# Side-chain replacements in an antibody Fv against RsfS

The target is the bacterial ribosomal silencing factor RsfS: MRENLAEAIQTNQAATEICSSILNSCKDAKGQDLKLLSISEISDVADYFVIVSGRSDRQVQGIANRILEDLAIRGIKPFSLEGLEKGHWVLMDFGDIVVHVFYEPQREYYDLEGLWAKAPRVAL

The starting Fv, with heavy (H:) and light (L:) chains each numbered sequentially: VH: EVQLLESGGGLVQPGGSLRLSCAASGFTSLRDLESWVRQAPGKGLEWVSAILGIGNRTYYADSVKGRFTISRDNSKNTLYLQMNSLRAEDTAVYYCAKTDVDTPALEFWGQGTLVTVSS VL: DIVMTQSPDSLAVSLGERATINCKSSQSLLDSDGKRNYLAWYQQKPGQPPKLLIYWASTRASGVPDRFSGSGSGTDFTLTISSLQAEDVAVYYCQQSRTILKTFGQGTKVEIK

Here is the predicted structure of the unmutated complex.
Amino acid sequence: MRENLAEAIQTNQAATEICSSILNSCKDAKGQDLKLLSISEISDVADYFVIVSGRSDRQVQGIANRILEDLAIRGIKPFSLEGLEKGHWVLMDFGDIVVHVFYEPQREYYDLEGLWAKAPRVAL
Amino acid sequence: EVQLLESGGGLVQPGGSLRLSCAASGFTSLRDLESWVRQAPGKGLEWVSAILGIGNRTYYADSVKGRFTISRDNSKNTLYLQMNSLRAEDTAVYYCAKTDVDTPALEFWGQGTLVTVSS
Amino acid sequence: DIVMTQSPDSLAVSLGERATINCKSSQSLLDSDGKRNYLAWYQQKPGQPPKLLIYWASTRASGVPDRFSGSGSGTDFTLTISSLQAEDVAVYYCQQSRTILKTFGQGTKVEIK
């Protein structure tokens, strides 16, 4: 993970550190099917998506809260936070990196990865 | 409060082109699914196209694939529908509508704009 | 595509009486976890855009009067207006959102008998 992440995000050291913190938080909170997508060539929304699943609305909230807490230690807050109350699709916008914490059925429904199927994936 | 306003409708000959716009005001979300829905005179509702703001993923009804293109300008908070190779059966009032994740239904609707395709 | 079929096509009901509209889908509208149904109901009055009444099959949208209720699961759904009012004269549509590609029923016109 460390070597692949550094290669994938070499253009911005601050983004590499934020992304590494997010990925570690997801793993520590037992997030499922964690993926990092490079989307800068596809969309102007961000440079990277982090996509992870929870098996319940409570686990989704737990993953999201873990990410927020761990980044808060570093003094980092999202520009916007959507969907935490319901725990079906939590979107956390950190600028260059947007984090998606999905309840599994909602991840299948919206299929953000379908857009990504034709573009390079970042190996984790 | 979310408000949607369509524009760009009018009279066009078969084979012609027209571009519809939908200006949005009020709350917006990267999780929004924005749609075009049409209604031919005296007929029911037909979903036409949608775009998911995050990732620019687009969706089309079979009846319009290859002829219509949905797009969005995030800086203007405006949804577009480019309609090419128009046919008489495309004659309808065109509505824009918005869905959010937590209300998986077309919660917000514009007033509609009329497109008439006739020779 | 998921086909949505409403019945009846039109319905005449006396003021204050119950109106019942049925909607059937060609495929199950249950979420993959089997908990929620992707079914919505809309009201459309002449010259107006549609207005959302019900989503998740039975959840009333904000500002919708208590006389409107939705029920059903899987492939069979019902909209009930418990005491028809004059302002309820409209065309009613069901709509599936089980997929991003949405489909509507053909509509049911409700009139005062």

Every structure and outcome here is a prediction, with no measurement of binding behind it.

## H:G55->I

What happens when a glycine in CDR-H2 becomes isoleucine? H:G55 only grazes the target's F49 and L115 (target residues carry no prefix).

The calculation favors the replacement, making it the incumbent, the best design so far. H:I55 nestles against F49, L112, L115 and W116, and H:R57 gains a hydrogen bond to the Y110 backbone. The likely reason is that isoleucine covers a hydrophobic patch that glycine, with no side chain, leaves open.

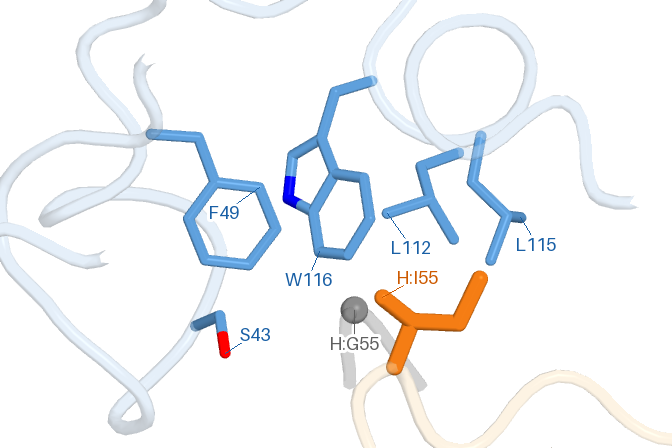
H:G55->I beside S43, F49, L112, L115 and W116, with the old residue gray, the new one orange and target residues blue. Throughout, dashed lines are the polar contacts of just the one model drawn; a bond that most other predictions lack is treated as absent in the text.

## H:S29->V

Can valine stand in for serine in CDR-H1? H:S29 hydrogen-bonds to the target's E82.

This replacement is strongly disfavored, and the incumbent stays. The variant has no reliably predicted pose, so its contacts are unknown. Valine cannot replace the hydroxyl's bond and would set a branched, nonpolar group beside a carboxylate, which may explain the loss.

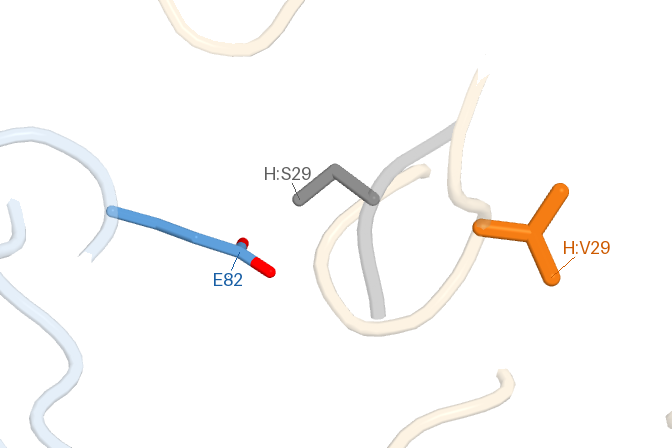
H:S29->V near E82, with the variant laid onto the earlier design's pose.

## H:P104->L

What does leucine do in place of a CDR-H3 proline? H:P104 has no consistent contact with the target.

The calculation favors leucine, which joins H:I55 in the new incumbent. H:L104 rests against Y109 and Y110, H:L33 now meets both tyrosines too, and the H:V101 backbone hydrogen-bonds to Q106. In exchange, Y109 loses its contact with L:Y38 and its hydrogen bonds to the backbones of L:S97 and L:T99. Burying the aromatic rings probably outweighs those losses, though removing proline may also let the loop settle differently.

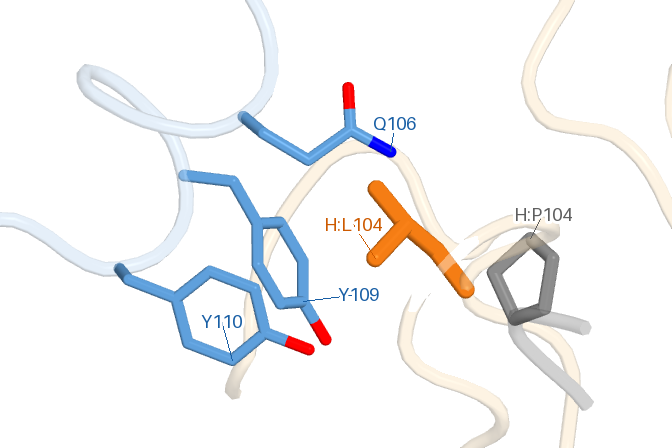
H:P104->L with Q106, Y109 and Y110.

## L:S97->V

How does valine fare in CDR-L3? In the incumbent, L:S97 just brushes Y109.

The calculation is indifferent, so serine stays. Valine makes equally faint contact, suggesting that this side chain lies too far out to bury much surface.

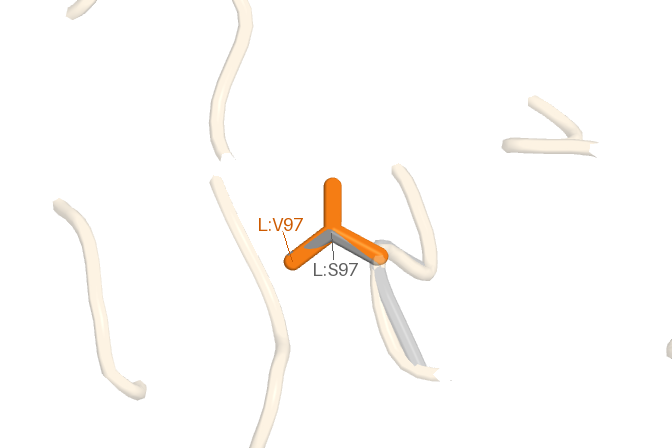
L:S97->V, with no target residue close enough to draw.

## L:T99->S

Does it matter if a nearby threonine loses its methyl group? L:T99 has only glancing contact with Y109.

The replacement is neither favored nor disfavored, and is set aside. Serine skims Y109 in the same way, so the methyl appears to contribute little.

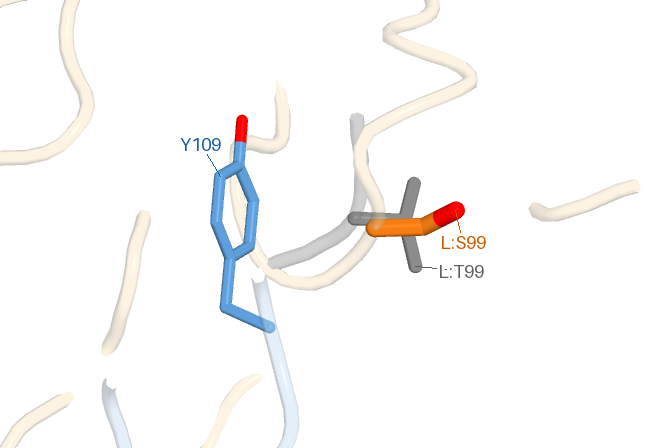
L:T99->S next to Y109.

## H:T103->S

What about the same trim in CDR-H3? H:T103 makes no lasting contact with the target.

The prediction is essentially unchanged, and threonine remains. Serine finds no partner either. Its neighbors in the loop engage RsfS, but this side chain seems to be a bystander.

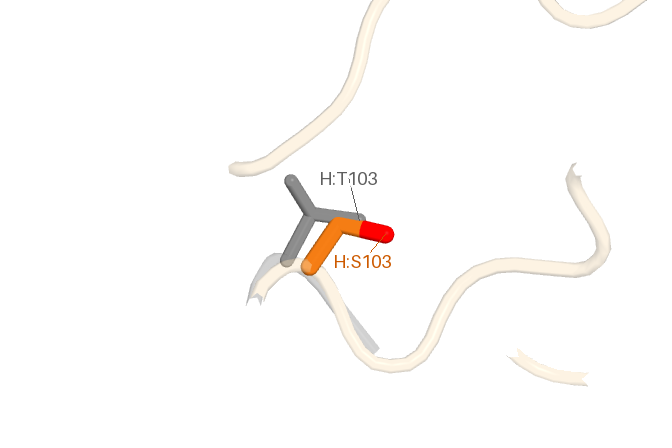
H:T103->S, with no target residue within drawing range.

## L:S32->L

What follows when a CDR-L1 serine becomes leucine? L:S32 hydrogen-bonds to E108.

The calculation calls it a draw, and the incumbent holds. Leucine leans on E108 without the hydrogen bond, while L:R98 gains a salt bridge to that glutamate. The new contacts may simply offset the old one.

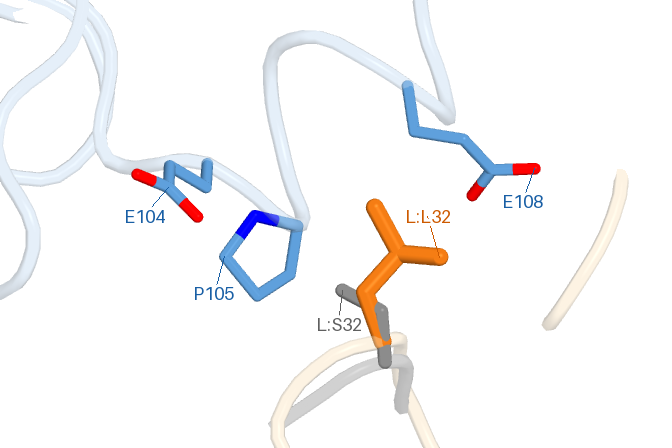
L:S32->L with E104, P105 and E108.

## L:K102->I

How does a CDR-L3 lysine compare with isoleucine? L:K102 donates a hydrogen bond to Y109.

Neither is preferred, so lysine is kept. Isoleucine has no stable contact with the target, which suggests the bond is worth little, perhaps because water serves a flexible lysine about as well.

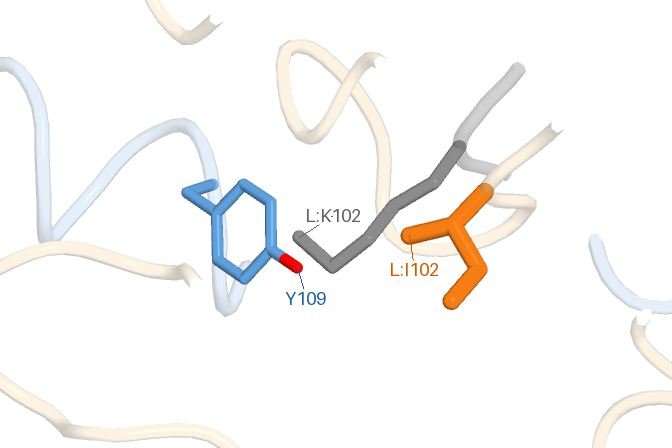
L:K102->I near Y109.

## L:I100->A

What is the effect of shortening an isoleucine in the same loop? L:I100 lies against Y109.

Alanine is disfavored by the calculation and is dropped. Its methyl scarcely reaches the tyrosine. Set beside the previous step, this suggests that nonpolar cover for Y109 matters more than a hydrogen bond to it.

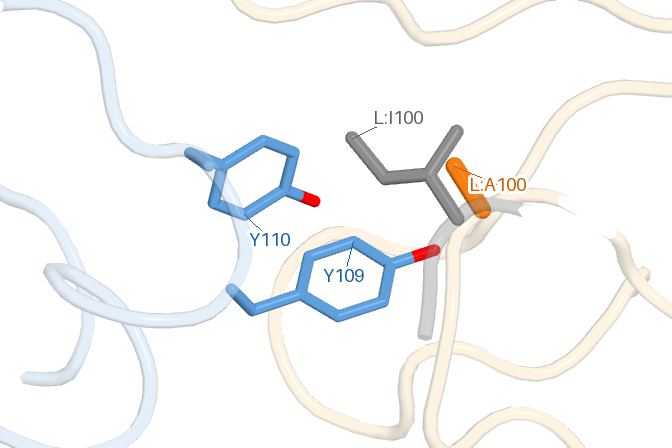
L:I100->A with Y109 and Y110.

## L:R36->F

Does a ring suit CDR-L1 in place of arginine? L:R36 hydrogen-bonds to the target's H88.

The two come out level, leaving the incumbent in place. Phenylalanine contacts Y103 instead, and the bond from the H:V101 backbone to Q106 disappears. The aromatic contact plausibly just makes up for the lost polar ones.

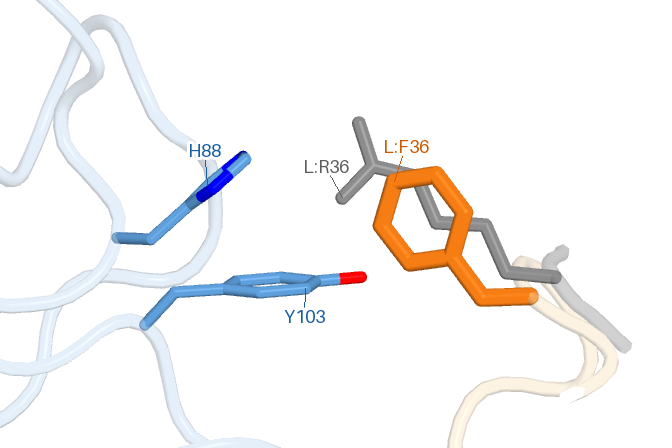
L:R36->F with H88 and Y103.

## L:D31->Y

What does tyrosine do where an aspartate sits? L:D31 rests against P105.

The calculation shows no real preference, so aspartate stays. Tyrosine spreads across E104, P105 and E108, L:R36 contacts and hydrogen-bonds to Y103, and L:Y38 bonds to the P105 backbone. But H:I55 loses L112, H:R57 loses its bond to the D111 backbone, and L:S32 loses its bond to E108. The interface seems to shift, with gains on one side paid for on the other.

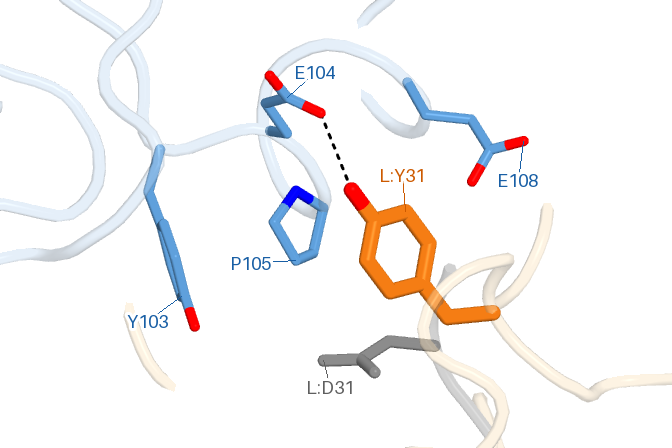
L:D31->Y with Y103, E104, P105 and E108.

## L:D33->E

Does lengthening an acidic side chain make a difference? L:D33 hydrogen-bonds to Y103 and touches both it and P105.

The outcome is neutral, and the replacement is not carried forward. Glutamate still touches both but swaps the hydrogen bond for a salt bridge with R55, apparently an even trade.

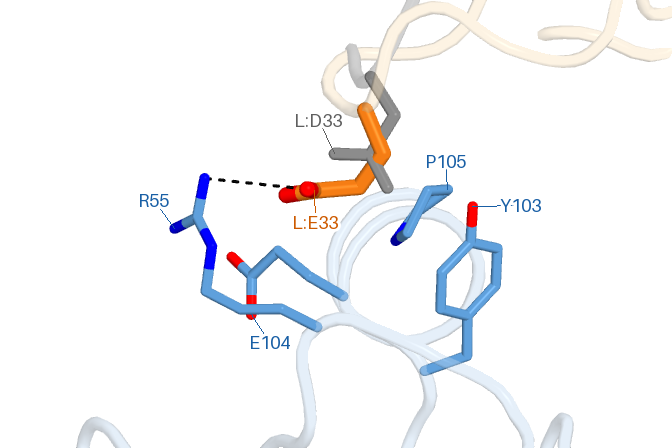
L:D33->E with R55, Y103, E104 and P105.

## L:S32->R

How does a positive charge fare near the target's glutamates? The incumbent still has L:S32, hydrogen-bonded to E108.

Arginine is no more favored than serine, which stays. It forms a salt bridge with E104, L:R98 forms one with E108, and L:Y38 meets P105, while L:D33 no longer lies against Y103 and P105. With serine, leucine and arginine all comparable, this position is probably exposed enough for water to blunt the differences.

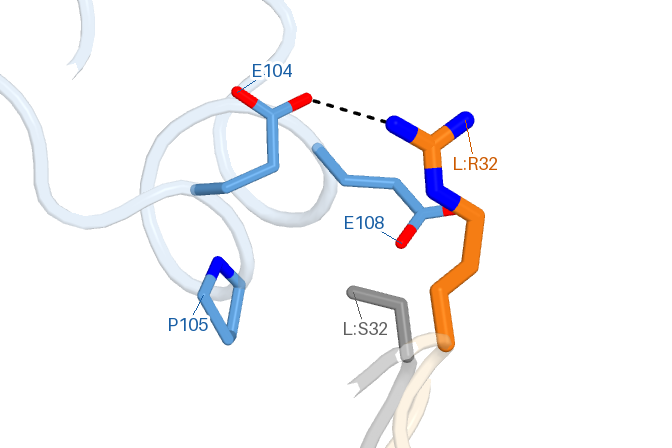
L:S32->R with E104, P105 and E108.

## L:T99->W

What does a much larger side chain do at L:T99? The threonine sits at the fringe of Y109.

The calculation registers little change, and threonine is retained. Tryptophan also only skims Y109, and L:D33 no longer rests against Y103. Since neither shrinking nor enlarging it matters, this side chain likely points away from the target.

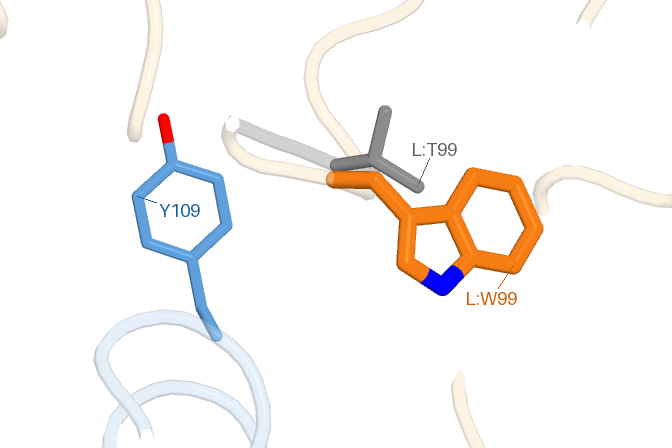
L:T99->W next to Y109.

## The resulting design

The best design overall carries H:G55->I and H:P104->L, and the calculation strongly favors it over the start, with a confidently predicted interface.

Its sequence is: VH: EVQLLESGGGLVQPGGSLRLSCAASGFTSLRDLESWVRQAPGKGLEWVSAILGIINRTYYADSVKGRFTISRDNSKNTLYLQMNSLRAEDTAVYYCAKTDVDTLALEFWGQGTLVTVSS VL: DIVMTQSPDSLAVSLGERATINCKSSQSLLDSDGKRNYLAWYQQKPGQPPKLLIYWASTRASGVPDRFSGSGSGTDFTLTISSLQAEDVAVYYCQQSRTILKTFGQGTKVEIK

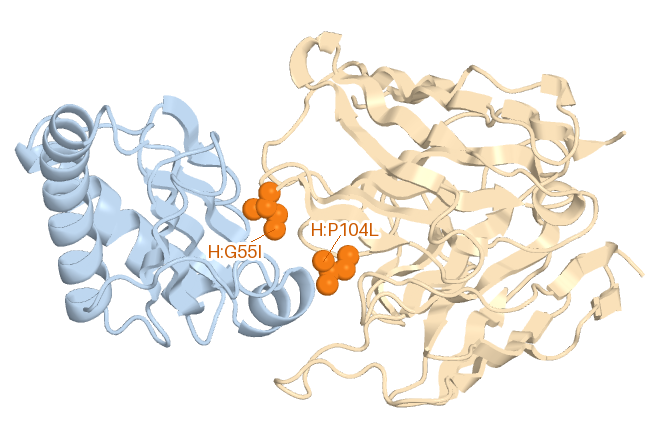
The whole final complex, with RsfS pale blue, the Fv pale orange and side chains that differ from the start as orange spheres.

## What RsfS wants from a binder

The predictions favor sizable aliphatic side chains at two hydrophobic sites. H:I55 covers F49, L112, L115 and W116, while H:L104 covers Y109 and Y110, helped by H:L33 and by L:I100 on Y109. They also favor keeping the small, polar H:S29 beside E82. The modelled salt bridge from H:R31 to E82 and its contacts with W89 and L91 extend this site, though that arginine was never varied.

Avoid valine at H:S29 and trimming L:I100 to alanine. Expect little predicted gain from new salt bridges or aromatic rings in CDR-L1, where contacts tend to trade off, or from replacements at L:S97, L:T99 and H:T103, which hardly reach the target.